# Nanobody edits against an RWD domain-containing protein

Target, an RWD domain-containing protein from Mesangiospermae: MIDYAQEQEMEIEALQAILMDEFEEIDASDSGLNTSNRCFQITISPQEEDDEETSKVLLALVFAHTEKYPDEPPLLHVKSLKGISLEHLQALKQKLEEEASENLGMAMIYTLISSAKEWLDETFRQVVVEEVVETTKDDVR

Starting nanobody, numbered sequentially along its chain: EVQLVESGGGLVQTGDSLRLSCAASGSLSNIRSMAWFRQAPGKQRELVARVFSDGSTYYADFAKVRFTISRDTAKQTVYLQMSSLRPEDTAVYYCAVQDYLINYWGQGTQVTVSS

A model of the two together, with the target as the first chain:
Amino acid sequence: MIDYAQEQEMEIEALQAILMDEFEEIDASDSGLNTSNRCFQITISPQEEDDEETSKVLLALVFAHTEKYPDEPPLLHVKSLKGISLEHLQALKQKLEEEASENLGMAMIYTLISSAKEWLDETFRQVVVEEVVETTKDDVR
Amino acid sequence: EVQLVESGGGLVQTGDSLRLSCAASGSLSNIRSMAWFRQAPGKQRELVARVFSDGSTYYADFAKVRFTISRDTAKQTVYLQMSSLRPEDTAVYYCAVQDYLINYWGQGTQVTVSS
Repeated sequence: MIDYAQEQEMEIEALQAILMDEFEEIDASDSGLNTSNRCFQITISPQEEDDEETSKVLLALVFAHTEKYPDEPPLLHVKSLKGISLEHLQALKQKLEEEASENLGMAMIYTLISSAKEWLDETFRQVVVEEVVETTKDDVR
Repeated sequence: EVQLVESGGGLVQTGDSLRLSCAASGSLSNIRSMAWFRQAPGKQRELVARVFSDGSTYYADFAKVRFTISRDTAKQTVYLQMSSLRPEDTAVYYCAVQDYLINYWGQGTQVTVSS
């Protein structure tokens, strides 16, 4: 049998080492996941941004492991820290849940983080041009 | 760009042996593990065997006696030797690699075991 708890702890330790300040454990009551399990938040910006303070969009990806993760998907929640519409969040959450199903059997959180980062980069690459066209002409160009 | 290419699948008879190969192309610098999964029609994909970078292995219960996973570190290649094949082994077999913490999956190779 796979030792789920050991694999989960090894993943958490690896994520902390890689992501440092962008990875934090949060209180389950702040997670949006309706779970008593340990919850974590990752702050994600598009790949082409110089730093998070100047980014036009920022995403929080929240996850918790499930008892039989990675043979079961993780619990996921996404929220906008900056500049992301509810419709985009819903699309991203659906994408990540589909990808979690495609990764069963292998620890997947970093794969999902990378996918979210790439999605943000692609989705908001031309946002300034499209938002000016789709918003009112009162906006300064 | 990383691509995993499986080969060695095909139609065989009950009792036959078959060797699957999966070669990784592109730059894989920190392979943590390589694995074989399978998915039979109408079933969920399941782990068959995994080999870690230190050479240790893990096998699903159905595979422990009849299947052997191995790797060629120089060629970034993983193998699955399957013996005493049964119709229940009919499935698409997928290669998977975890490089660093990123998962890569192959397109799959069909193994069909006839009665």

All structures and binding effects here are computed rather than measured, and may be mistaken.

## The target loop around Met106

Design 1 makes the edit Q98L in the binder's CDR3 and is less likely to bind, by the model, than the starting reference. Gln98 lies against target Met106 and hydrogen-bonds to the backbone of target Ala107, whereas leucine only grazes them. Hydrogen bonds from binder residues 101 and 103 to target Thr111 also disappear, suggesting that the nonpolar replacement unsettles its neighbors.

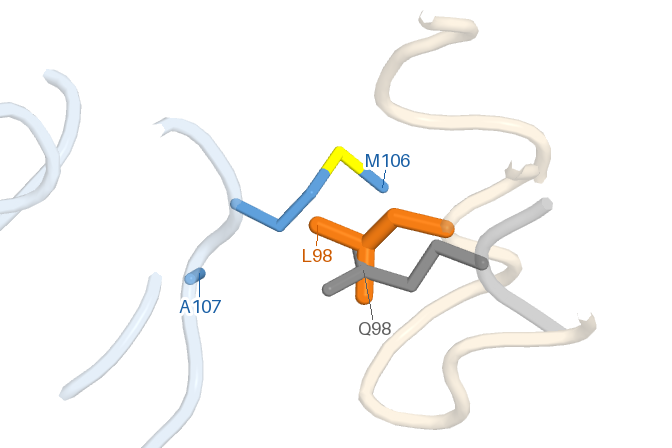
Q98L beside target Met106 and Ala107, with the old side chain gray, the new one orange and target residues blue. The close-ups each come from a single predicted structure, whose polar contacts are dashed; the discussion ignores those that don't recur across predictions.

Design 2 introduces S33L in CDR1, and predicted affinity increases. Ser33 has no lasting contact, but the longer leucine reaches target Met106, probably helping to bury that hydrophobic side chain. Binder Arg50 also gains a salt bridge to target Asp71, though a few contacts elsewhere are lost. This design becomes the reference.

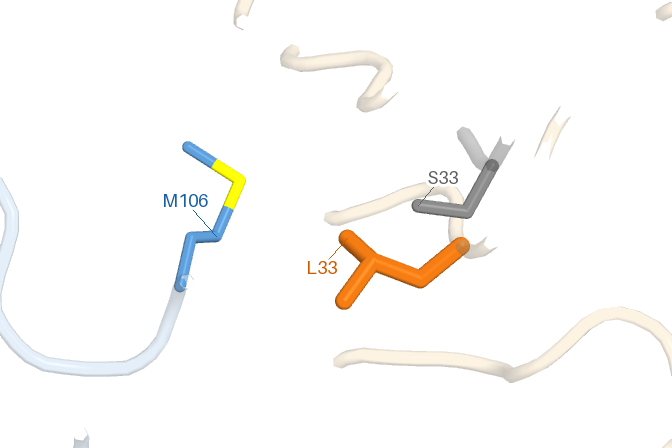
S33L beside target Met106.

Design 3 adds N103H in CDR3 and is superior by the score. Like asparagine, histidine touches target Met106 and hydrogen-bonds to the Ala107 backbone. It adds hydrogen bonds to the target's Asn103 and Thr111 and rests against target Asn103 and Met108. A ring with polar nitrogens plausibly suits this partly polar, partly hydrophobic site. The reference now carries Leu33 and His103.

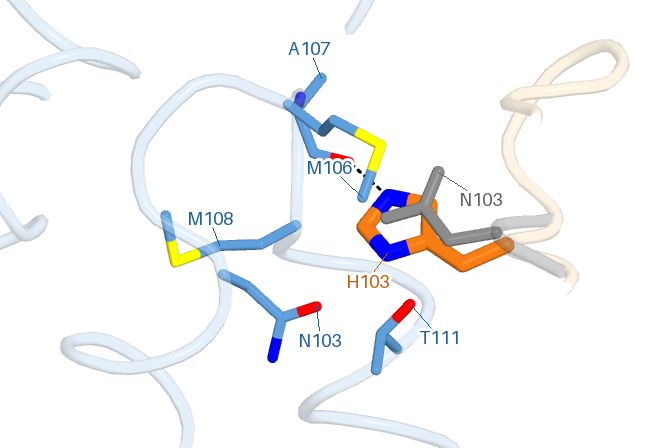
N103H among target Asn103, Met106, Ala107, Met108 and Thr111.

Design 4 combines R50K and Y58W in CDR2 with H103F, and predicted affinity decreases sharply. The model cannot place this binder reliably, so its new contacts are unknown. Phenylalanine lacks the hydrogen-bonding atoms of His103, and lysine may not reproduce the bonds from Arg50 to target Asp71 and Gly105. Tyr58 has no persistent contact in the reference. No edit can be blamed alone.

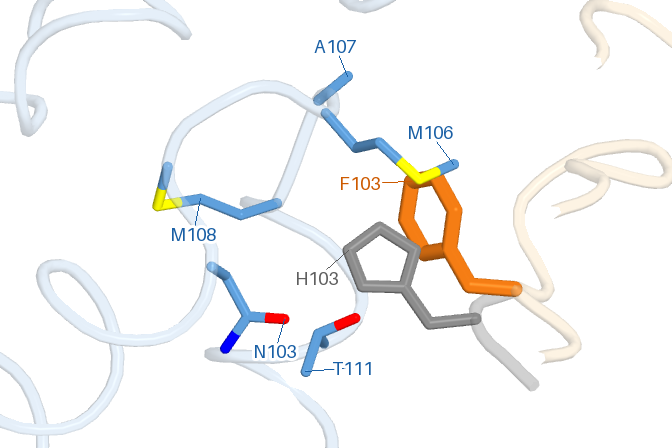
H103F with target Asn103, Met106, Ala107, Met108 and Thr111.

Design 5, with L33S, Y100G and H103N, is computed to be strongly unfavorable. Two edits undo the earlier gains around target Met106, while glycine removes the CDR3 ring that covers target Ala14 and Ile18 and may loosen the loop. The salt bridges from binder Arg32 to target Glu7 and from Arg50 to target Asp71 vanish too.

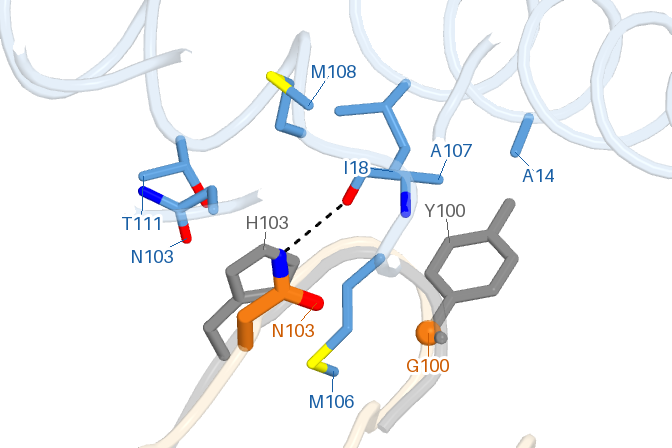
H103N and Y100G with target residues including Ala14, Ile18, Met106 and Thr111.

## The helical surface from target Glu7 to Ile18

Design 6 makes L101M in CDR3, leaving predicted affinity about the same. Leu101 sits against target Ala14, Leu15, Ile18 and Tyr110; methionine trades Leu15 for Glu11 and keeps the rest. This largely nonpolar patch appears to accept either hydrophobic side chain. Design 3 remains the reference.

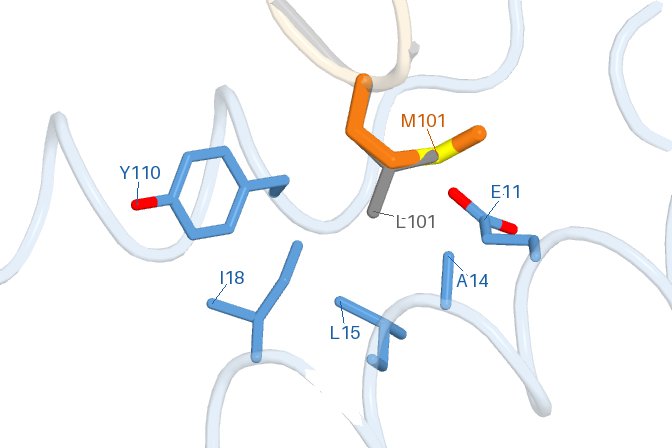
L101M with target Glu11, Ala14, Leu15, Ile18 and Tyr110.

With R32H in CDR1, design 7 is about as likely to bind as the reference, by the model. Arginine's salt bridge to target Glu7 becomes a hydrogen bond, and contact with target Met10 persists, so a full positive charge seems unnecessary. Binder Gln98 loses its bond to target Ala107. The edit is not adopted here.

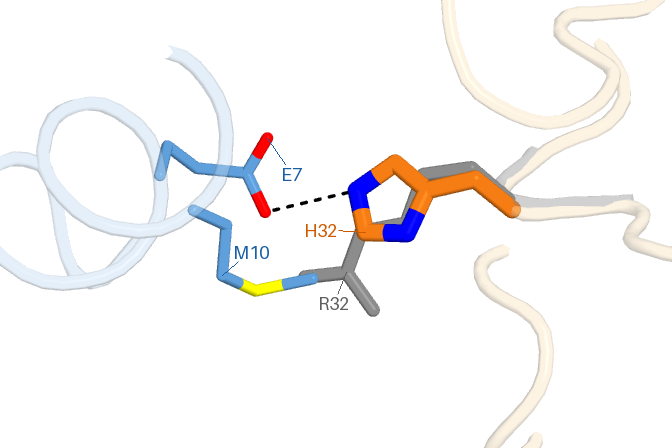
R32H beside target Glu7 and Met10.

Design 8 brings together R32K, A96F and L101I and is far inferior by the score. No dependable bound structure emerges. In the reference, the small Ala96 of CDR3 already touches target Met106, so a phenyl ring might crowd it. Lysine could also fit differently at target Glu7, as could branched isoleucine near Ala14, and these effects cannot be separated.

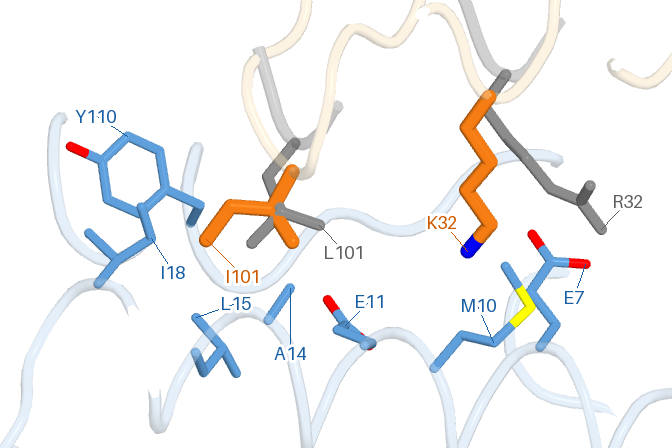
L101I and R32K with target residues including Glu7, Met10, Ala14 and Tyr110.

Design 9 carries R32A alone, and predicted affinity decreases greatly. Alanine gives up both the salt bridge to target Glu7 and the packing against Met10, with no other contacts changing. Given that histidine is tolerated, this position seems to need both reach and a hydrogen-bond donor.

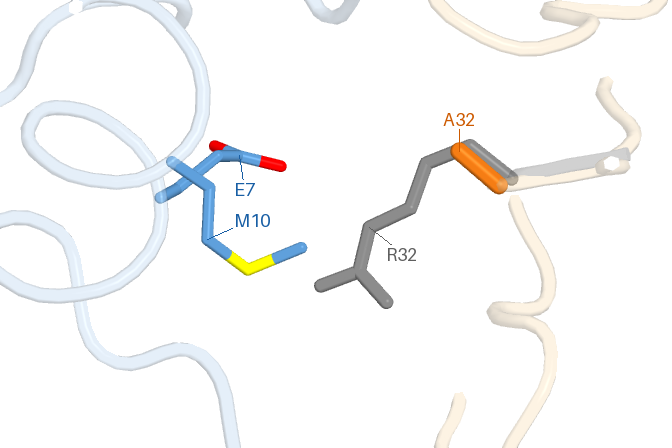
R32A beside target Glu7 and Met10.

R32S, F52I and L101V make design 10 much less likely to bind, by the model. Serine, though polar, is apparently too short to hold target Glu7 or Met10. Valine retains target Ile18 and Tyr110 but loses Ala14 and Leu15, while Ile52 in CDR2 meets target Ile2 as phenylalanine does. The loss at position 32 echoes design 9, although the other edits may contribute.

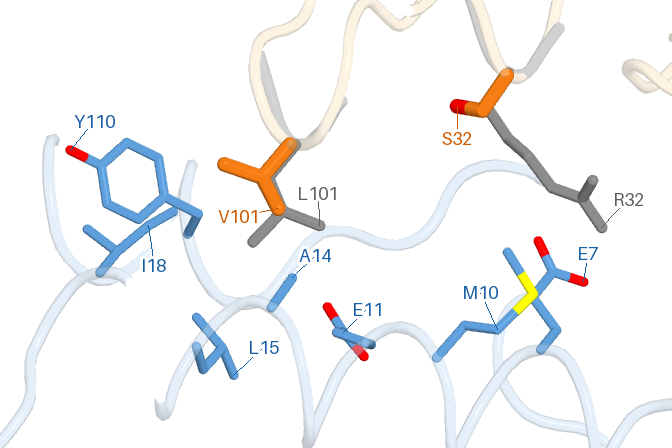
L101V and R32S with target residues including Glu7, Met10, Ile18 and Tyr110.

## CDR3 between the target's helices and loop

Design 11 combines L33Q, Y100L and H103N and is computed to be unfavorable against the reference, still design 3. Gln33 keeps contact with target Met106, but Leu100 leaves target Ala14 and Ile18 and merely brushes Tyr110. The binder's restored Asn103 makes hydrogen bonds yet lacks the ring's packing against target Asn103 and Met108. Binder Arg32 and Arg50 lose their salt bridges, so the cost may be spread across the interface.

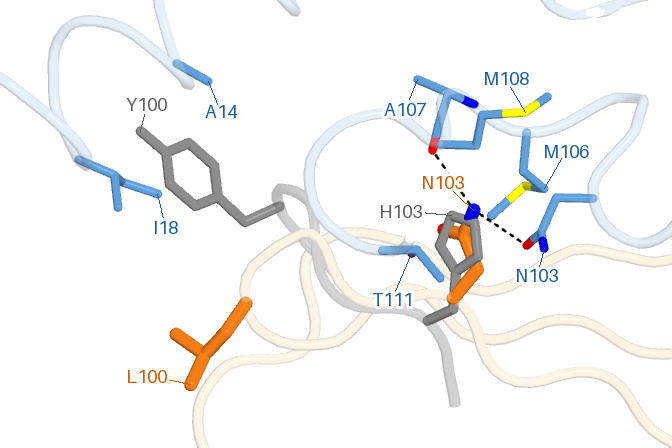
H103N and Y100L with target residues including Ala14, Ile18, Asn103 and Met108.

For design 12, with R50N, Q98L and L101V, predicted affinity decreases steeply. Its placement is too uncertain to read contacts from. Asparagine cannot replace the salt bridge from Arg50 to target Asp71, leucine's side chain cannot hydrogen-bond to target Ala107, and valine offers the helix less surface. Any of these could matter.

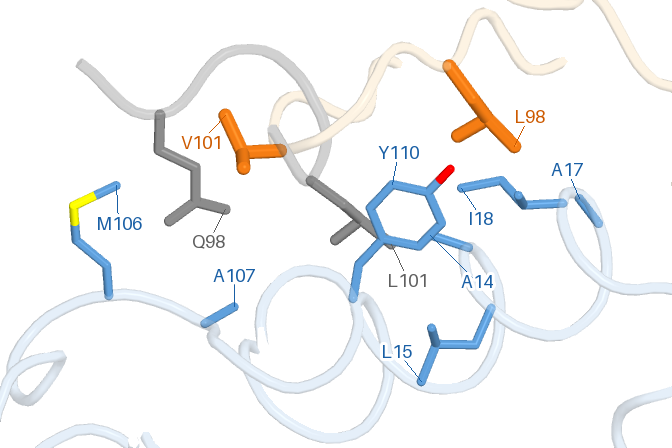
L101V and Q98L with target residues including Ala14, Ile18, Met106 and Ala107.

Design 13 makes Q98A and is inferior by the score. Alanine touches target Met106 but loses the bond to the Ala107 backbone, and binder Tyr100 shifts from target Ala14 and Ile18 to Glu7 and Met10. Since design 7 loses the same bond without evident cost, glutamine may matter more for shaping CDR3, which would also fit Q98L.

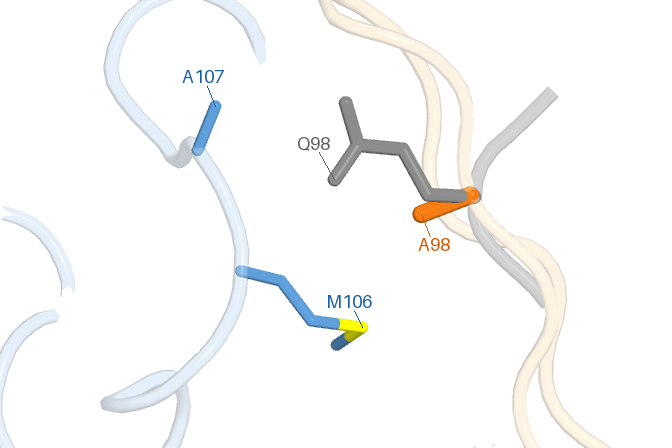
Q98A beside target Met106 and Ala107.

## The target's N-terminal region and Asp71

Design 14 joins R32H, Y58T and L101M and is more likely to bind, by the model. Thr58 in CDR2 settles against target Met1 and Ile2, contacts that Tyr58 makes in the starting design but not in the reference. His32 replaces the salt bridge to target Glu7 with a hydrogen bond and lies against Glu7 and Met10. Met101 gains target Glu11, keeps Ala14 and Tyr110, and releases Leu15 and Ile18. Binder Arg45 adds a backbone hydrogen bond to target Glu102, while Gln98 loses its bond to target Ala107.

R32H and L101M are each roughly neutral alone, but Y58T is never tried separately, so the gain belongs to the combination. All three pass into the new reference.

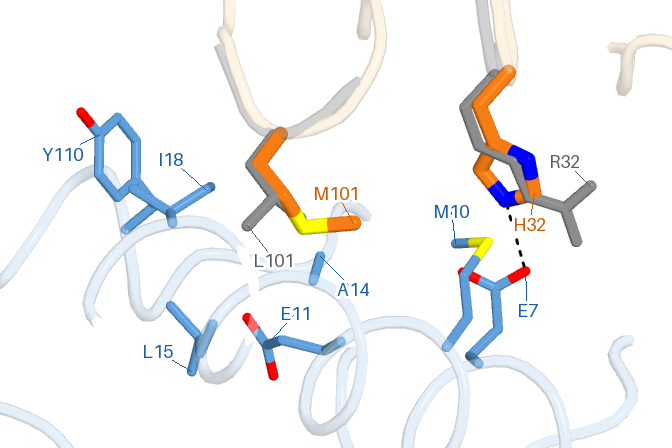
L101M and R32H with target residues including Glu7, Met10, Glu11, Ala14 and Tyr110.

Design 15 applies R50M in CDR2 and is computed to be highly unfavorable. Arg50 pairs with target Asp71, hydrogen-bonds to the Gly105 backbone and rests on that glycine. Methionine is long but has neither the charge nor the donors, which may explain why the model finds no reliable way to seat the binder.

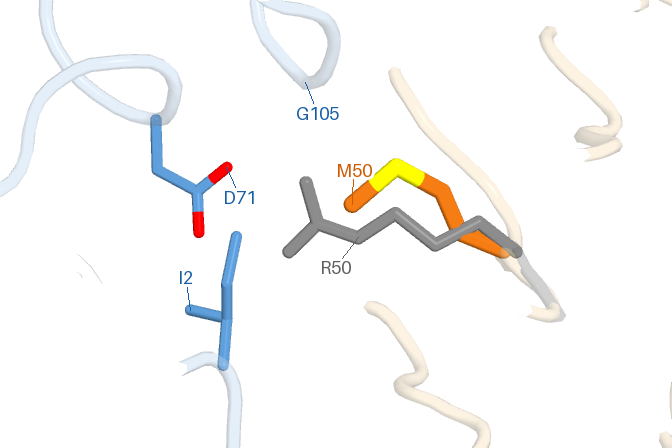
R50M laid onto the reference's pose, with target Ile2, Asp71 and Gly105.

Design 16 substitutes R50L, and predicted affinity decreases by a large margin. The bound arrangement is again unresolved. Leucine likewise offers no polar partner for target Asp71 or the Gly105 backbone, supporting the inference that hydrophobic bulk cannot stand in for arginine's guanidinium group.

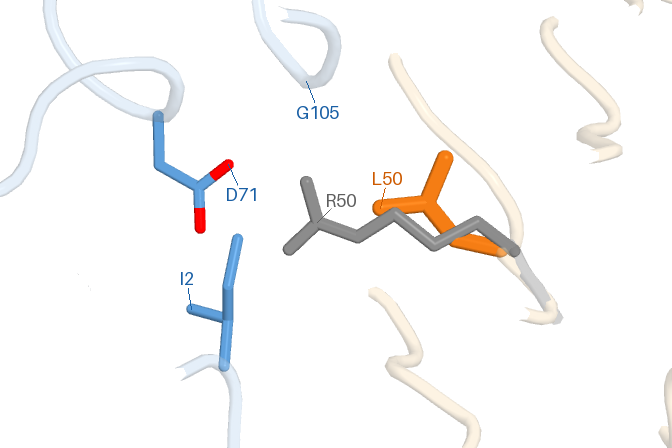
R50L laid onto the reference's pose, with target Ile2, Asp71 and Gly105.

## The whole interface

Design 14 is the best overall and is far more likely to bind than the starting nanobody, by the model, with a confidently predicted interface. It carries R32H, S33L, Y58T, L101M and N103H.

Final sequence: EVQLVESGGGLVQTGDSLRLSCAASGSLSNIHLMAWFRQAPGKQRELVARVFSDGSTTYADFAKVRFTISRDTAKQTVYLQMSSLRPEDTAVYYCAVQDYMIHYWGQGTQVTVSS

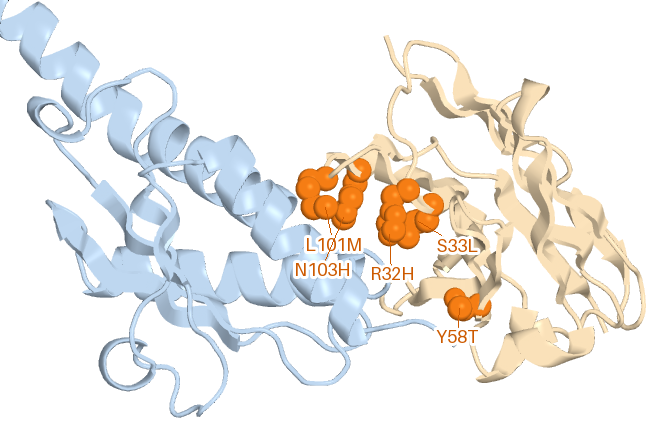
The final complex, with the target pale blue, the binder pale orange and side chains that differ from the start as orange spheres.

The predictions favor a binder that surrounds target Met106 with hydrophobic side chains: Leu33, alongside Phe37, Ala96 and Trp105. Next to these, they prefer histidine at binder position 103, where it both packs and hydrogen-bonds. They also favor a partner for each of two target acids: Arg50 for Asp71, and a donor with sufficient reach at position 32, arginine or histidine, for Glu7.

On the target patch around Ala14, Ile18 and Tyr110, the favored designs keep binder Tyr100 and Ile102, with leucine or methionine at 101. Glutamine is preferred at 98 despite having no steady contact in the final complex, and Thr58 is supported in combination with His32 and Met101.

The predictions argue most directly against hydrophobic replacements for Arg50, alanine at 32, and leucine or alanine at 98. Serine at 32, phenylalanine at 96 or 103, smaller residues at 100, and valine or isoleucine at 101 also warrant caution, though they appear only in unfavorable designs with several edits.